The target is the DUF2155 domain-containing protein from Gymnodinialimonas ceratoperidinii.

Target sequence: MSLRALDKMLGQPMDIELSIGQTVVFGRIAIRAVECRFPTADPGGDAFALIEILDLDGRDLFTGWMIASSPALNALEHARYDVWALGCSA

Starting binder: GPSKPFSKKDEEAKKLLIKLIDLLLNDPKGVTDEIFDLLSKIVKKLDKGDPKEVAELLEKLIDVVEDMNISDEVREVAIEFIRVLKKQ

Predicted structure:
Amino acid sequence: MSLRALDKMLGQPMDIELSIGQTVVFGRIAIRAVECRFPTADPGGDAFALIEILDLDGRDLFTGWMIASSPALNALEHARYDVWALGCSA
Amino acid sequence: GPSKPFSKKDEEAKKLLIKLIDLLLNDPKGVTDEIFDLLSKIVKKLDKGDPKEVAELLEKLIDVVEDMNISDEVREVAIEFIRVLKKQ
């Protein structure tokens, strides 16, 4: 799973590659790649990424499917952090 | 964030689409190329503000899932989504 994370206070986006089941700590959030689905006929066409985002106290900030072709549809609503799905790793 | 606030109707339609994606993609029977293609088209057409084409794609989705023995909630959510789109 390829995703982009931004700390809006620092202003620099970071592109992150995760294996399915892997968690990364980004600033004050933990981002877990739960599942990544894509059509087998067109693997680069779109991607549906299931992402879990917790704060460092284990509270759920976001759990849901993000769609690489429409990042605004199901965005993380957070004052400091943005997270977007970019695609599945082939 | 990637967006400004949406209208109340746009928010309702987006919530129904997110629900539909969740129901289909969390069910192993919903993980087919045809389902992914339809969902991707629905997402893109909703972003472009084409509610008639979104409704047509949702009707096709209902037909596709009818024979798959997926949760009745998928059909109910898709019908509600079409109803919301037709109010516009």

All structures and binding effects here are computed, not measured.

The first design puts tryptophan in place of the binder's Phe36, a second-helix residue resting against target Arg37, Phe38, Pro39 and Phe48. The mutation is predicted to be very unfavorable to binding, so the starting binder remains the incumbent. The variant cannot be placed reliably on the target, probably because the double ring is too bulky here.

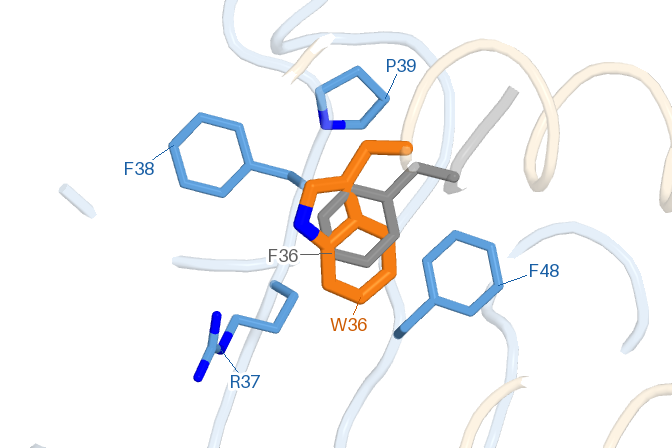
Tryptophan in place of Phe36 beside target Arg37, Phe38, Pro39 and Phe48, with the old side chain gray, the new one orange and the target blue. Each close-up shows one of several predicted models, with close polar atoms joined by dashes; the discussion ignores those that don't recur across predictions.

Next is serine in place of Asn26, which hydrogen bonds from the first helix to target Trp65. Introducing it keeps predicted affinity about level, and the incumbent stays. Serine finds no lasting partner, and binder Val31 loses touch with target Arg37, so the hydrogen bond looks dispensable.

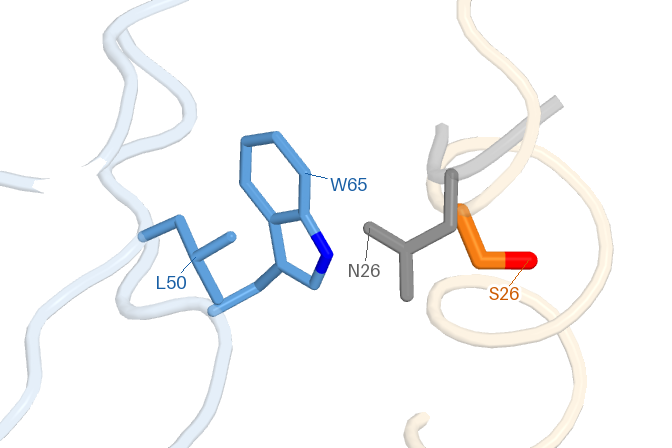
Serine in place of Asn26, near target Leu50 and Trp65.

Alanine in place of Ile21 shortens a first-helix side chain that lies against target Phe48, Trp65 and Ile67. This is expected to lower binding and is dropped. The binding mode becomes uncertain, and a methyl group likely covers too little of this hydrophobic patch.

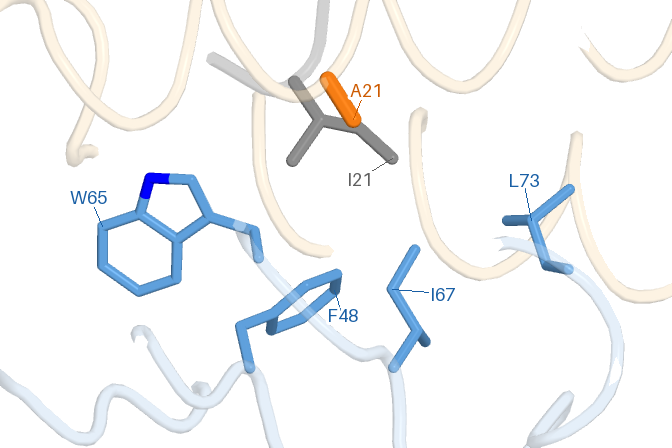
Alanine in place of Ile21, with target Phe48, Trp65, Ile67 and Leu73.

Glutamine in place of Asn26 lengthens the amide that bonds to target Trp65. It seems inconsequential for predicted binding and is not kept. Glutamine makes no persistent contact, and binder Asp33 stops packing against target Thr40. As with serine, losing the Trp65 bond appears to cost little.

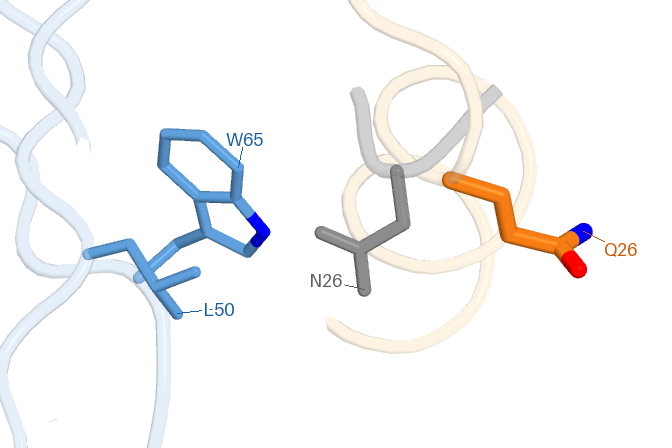
Glutamine in place of Asn26, near target Leu50 and Trp65.

Glutamine in place of Lys44 removes a charge from the second helix, where lysine only grazes target Gly45, Asp46 and Ser69. Modelled affinity holds, and the incumbent stands. Glutamine still brushes Asp46 and Ser69, suggesting that the charge contributes little at this stage.

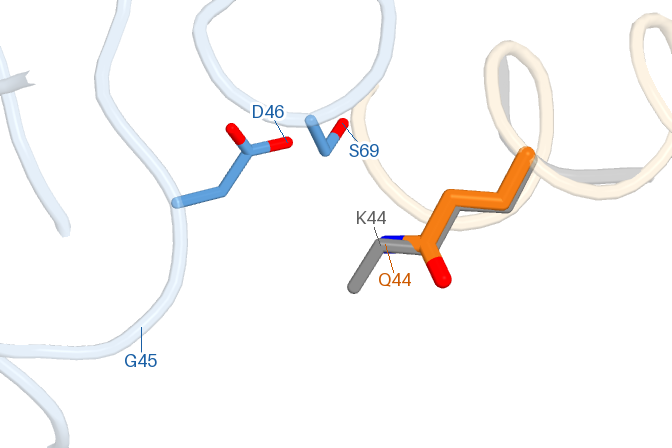
Glutamine in place of Lys44, with target Gly45, Asp46 and Ser69.

Arginine in place of Ile21 returns to the contact with target Phe48, Trp65 and Ile67. This is expected to lower binding sharply and is discarded. No dependable complex emerges, presumably because a long, charged side chain is costly to bury among nonpolar ones.

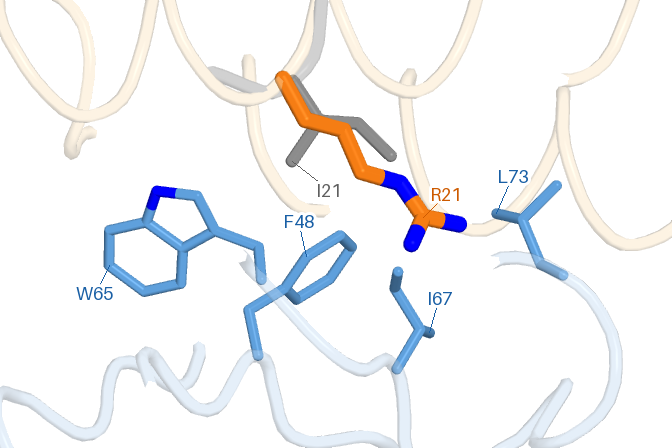
Arginine in place of Ile21, laid onto the earlier design's pose, with target Phe48, Trp65, Ile67 and Leu73.

Methionine in place of Ser3 alters a loop residue that just reaches target Ala72. The model finds it immaterial to binding, so serine stays. Methionine settles on nothing in the target, which fits a position outside the working interface.

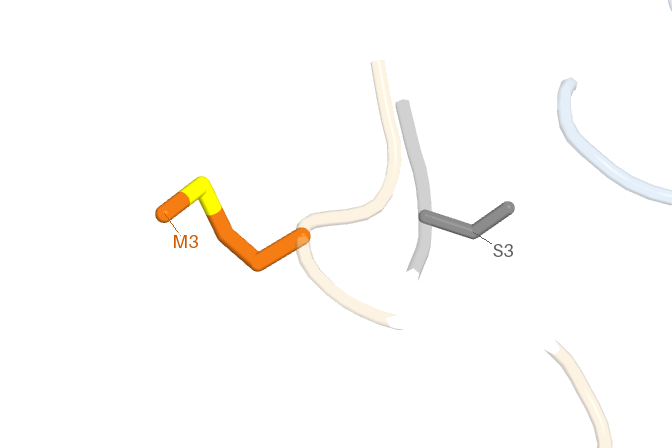
Methionine in place of Ser3, with the old binder laid onto the new pose and no target residue close enough to draw.

Now comes threonine in place of Ser40, a second-helix residue that hydrogen bonds to target Asp46 and nestles against both it and Phe48. Introducing it lowers predicted affinity, and serine is retained. Threonine only skims target Pro39, Asp46 and Phe48, without the hydrogen bond. Its extra methyl may keep the hydroxyl from lining up in a tight space.

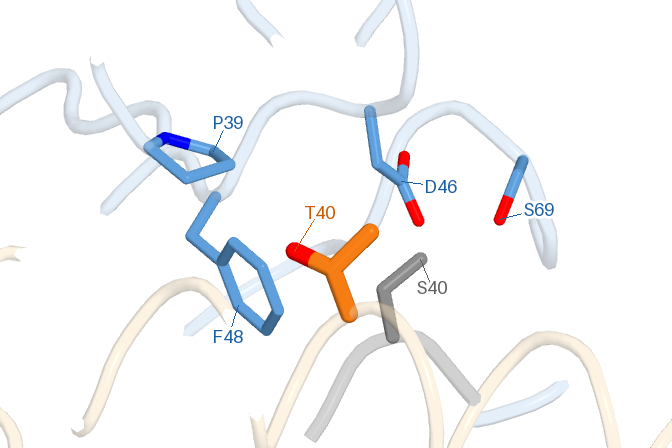
Threonine in place of Ser40, with target Pro39, Asp46, Phe48 and Ser69.

Serine in place of Phe36 swaps the ring lying on target Arg37, Phe38, Pro39 and Phe48 for a small polar group. Binding is expected to fall, leaving the incumbent unchanged. The variant has no well-defined placement, and serine probably offers too little nonpolar surface.

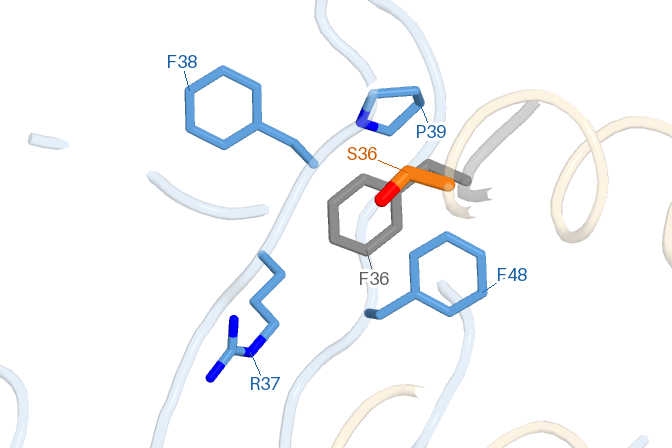
Serine in place of Phe36, with target Arg37, Phe38, Pro39 and Phe48.

Valine in place of Ile18 trims a first-helix contact with target Leu73 and Asn74. It looks neutral for predicted binding and is not adopted. Valine reaches the same residues, so isoleucine's extra carbon seems unnecessary.

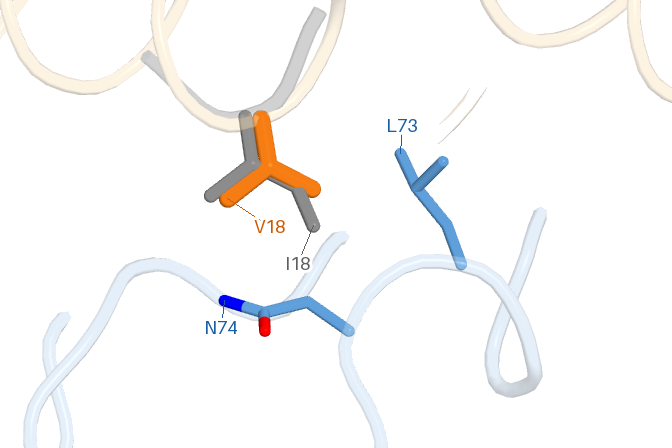
Valine in place of Ile18, against target Leu73 and Asn74.

Histidine in place of Leu25 changes a first-helix residue seated on target Phe48 and Trp65. It reduces computed affinity and is set aside. The model cannot settle on a complex, plausibly because a polar ring is a poor substitute for leucine's flexible hydrocarbon against these aromatics.

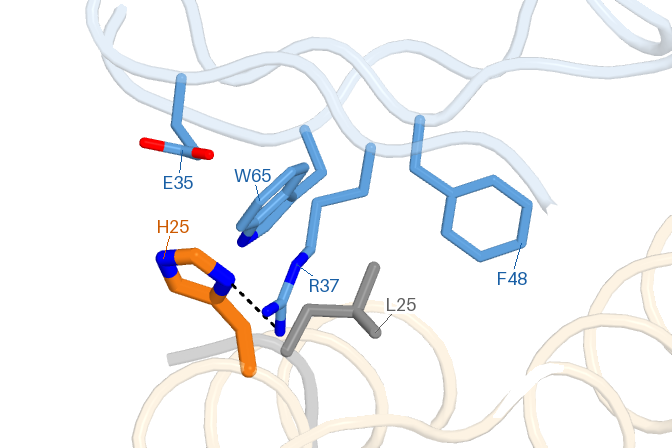
Histidine in place of Leu25, with target Glu35, Arg37, Phe48 and Trp65.

The next design has isoleucine in place of Lys14, which leans from the first helix onto target Leu73. This is expected to weaken binding, so lysine stays. The binder's position becomes uncertain, and the contacts do not explain why a hydrophobic residue fares worse beside a leucine.

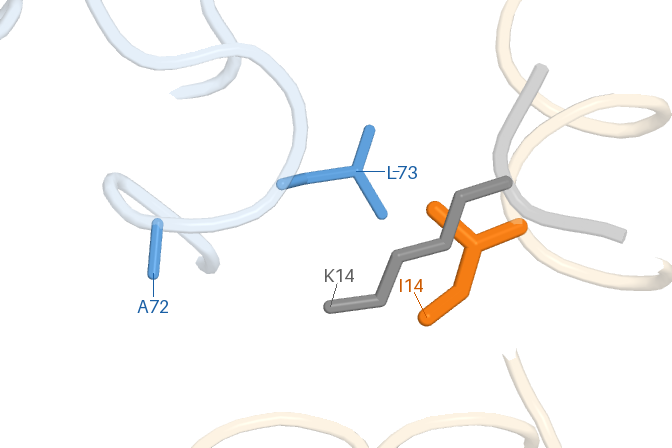
Isoleucine in place of Lys14, near target Ala72 and Leu73.

Asparagine in place of Ser40 tries an amide where the hydroxyl bonds to target Asp46, next to Phe48. It comes out unfavorable to predicted binding and is rejected. Asparagine presses on Asp46 but loses the hydrogen bond and the Phe48 contact. Together with threonine, this suggests there is little room for more than serine.

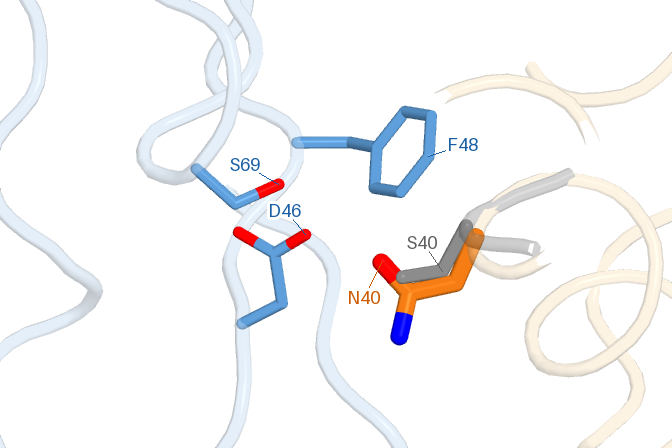
Asparagine in place of Ser40, with target Asp46, Phe48 and Ser69.

Isoleucine in place of Leu25 moves the branch point of the side chain touching target Phe48 and Trp65. Introducing it cuts predicted affinity steeply, and leucine remains. No trustworthy arrangement is found. Since the two are equally large and similarly hydrophobic, shape is the likely issue, as it may also be for histidine.

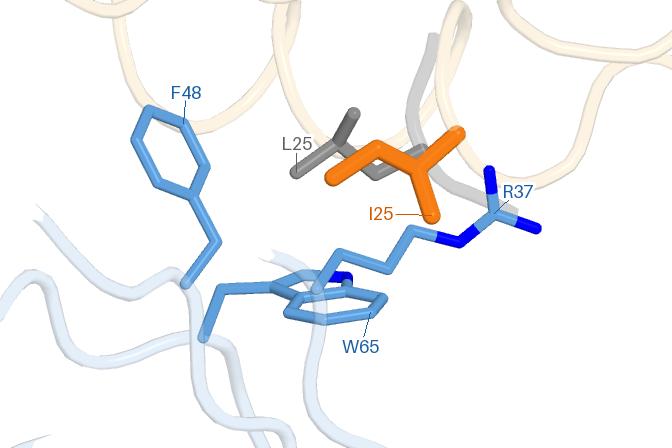
Isoleucine in place of Leu25, with target Arg37, Phe48 and Trp65.

Tyrosine in place of Phe36 adds a hydroxyl to the ring facing target Arg37, Phe38, Pro39 and Phe48. It should leave binding intact, by prediction, and the incumbent holds. Tyrosine keeps those contacts, so a ring of this width appears tolerable. The backbone of binder Leu25 gains a hydrogen bond to target Arg37, while binder Asn26 and Val31 let go of target Trp65 and Arg37, respectively.

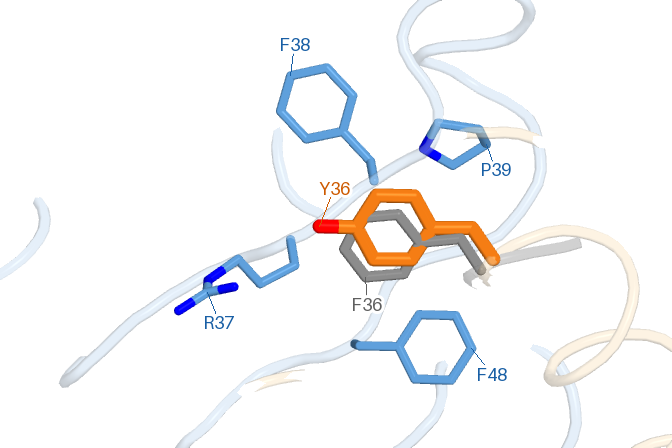
Tyrosine in place of Phe36, with target Arg37, Phe38, Pro39 and Phe48.

Lysine in place of Val31 changes a loop residue between the helices that rests on target Arg37. It is predicted to favor binding, and this design becomes the incumbent. Lys31 forms a salt bridge with target Glu35 and a backbone hydrogen bond with Arg37, while binder Lys44 picks up a hydrogen bond to the backbone of target Gly45. The gain plausibly comes from a long, positive side chain reaching an acid that valine cannot pair with.

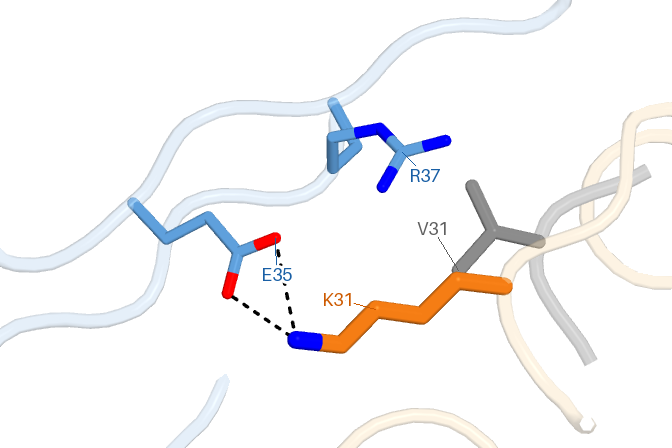
Lysine in place of Val31, with target Glu35 and Arg37.

On that background comes valine in place of Phe36, whose ring now contacts target Arg37, Pro39 and Phe48. Introducing it greatly raises predicted affinity, giving a new incumbent with both Lys31 and Val36. Valine touches those residues plus target Phe38. Binder Asp33 trades its hydrogen bond to target Thr40 for a salt bridge with Arg37, and binder Asp37 now meets target Pro39 and hydrogen bonds to the Thr40 backbone.

A compact hydrophobe may let the helix seat better against this target loop. That would fit tryptophan being too large, serine too small and polar, and the single rings merely adequate, although those alternatives were tried before Lys31 was present.

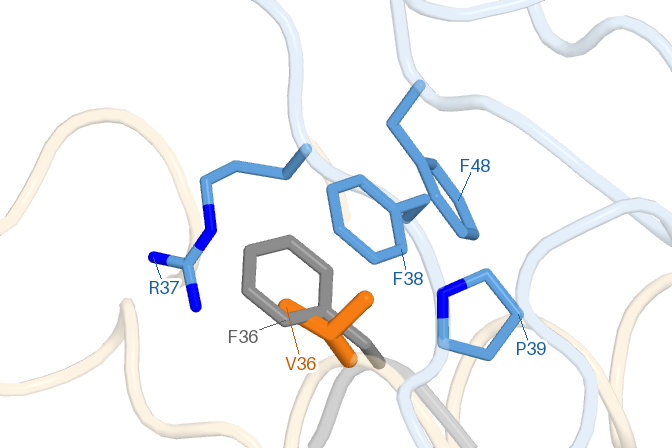
Valine in place of Phe36, with target Arg37, Phe38, Pro39 and Phe48.

Valine in place of Ile21 takes a carbon off the side chain covering target Phe48, Trp65 and Ile67. Binding is expected to stay much the same, so isoleucine is kept. Valine loses Ile67 but holds the aromatics, apparently preserving the nonpolar cover that alanine and arginine could not suitably provide.

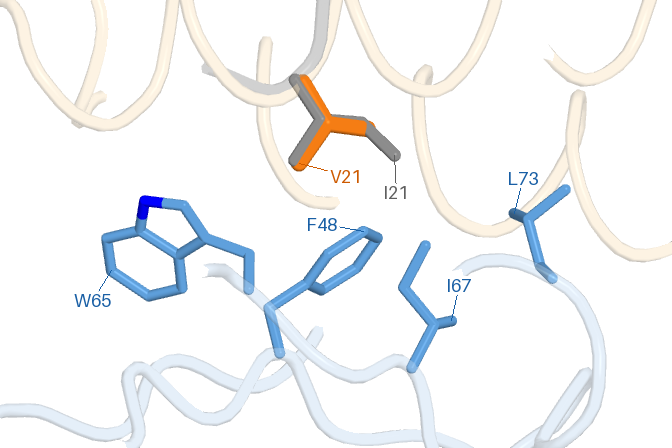
Valine in place of Ile21, with target Phe48, Trp65, Ile67 and Leu73.

Glutamine in place of Asp33 neutralizes a second-helix residue that pairs with target Arg37 and lies against Thr40. It seems to make little difference to predicted binding, and the incumbent stays. Glutamine keeps the Thr40 contact and hydrogen bonds to the backbone of target Phe38, which may offset the lost salt bridge.

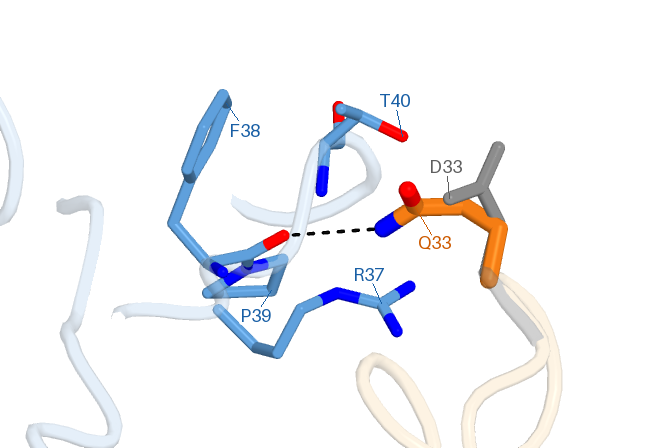
Glutamine in place of Asp33, with target Arg37, Phe38, Pro39 and Thr40.

The best design overall carries lysine in place of Val31 and valine in place of Phe36. It has a confidently modelled interface and is predicted to bind far better than the starting binder.

Final sequence: GPSKPFSKKDEEAKKLLIKLIDLLLNDPKGKTDEIVDLLSKIVKKLDKGDPKEVAELLEKLIDVVEDMNISDEVREVAIEFIRVLKKQ

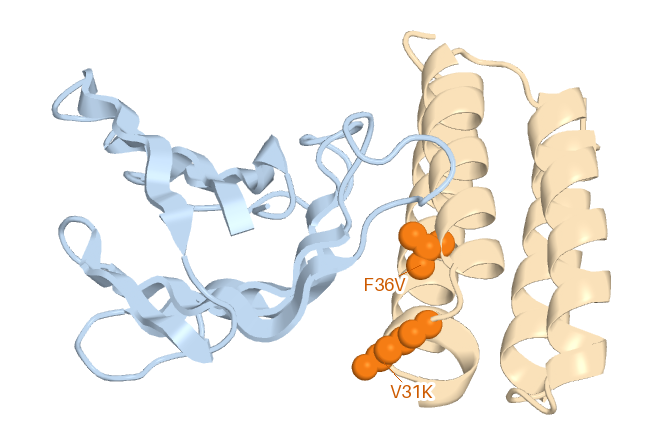
The final complex, with the target pale blue, the binder pale orange and the side chains that differ from the start as orange spheres.

For this target, the predictions favor well-fitted hydrophobic side chains over its Phe48, Trp65 and Ile67. On the binder, that means isoleucine or valine at 21, leucine at 25, and compact valine at 36, beside the target's Arg37 to Pro39 stretch. Around that core they favor lysine at 31 to reach target Glu35, serine at 40 to bond with target Asp46, and lysine over isoleucine at 14. Binder positions 3, 18, 26, 33 and 44 tolerate the substitutions tried.

The predictions argue against alanine or arginine at 21, histidine or isoleucine at 25, tryptophan or serine at 36, and threonine or asparagine at 40. Across the core, fit appears to matter more than added bulk.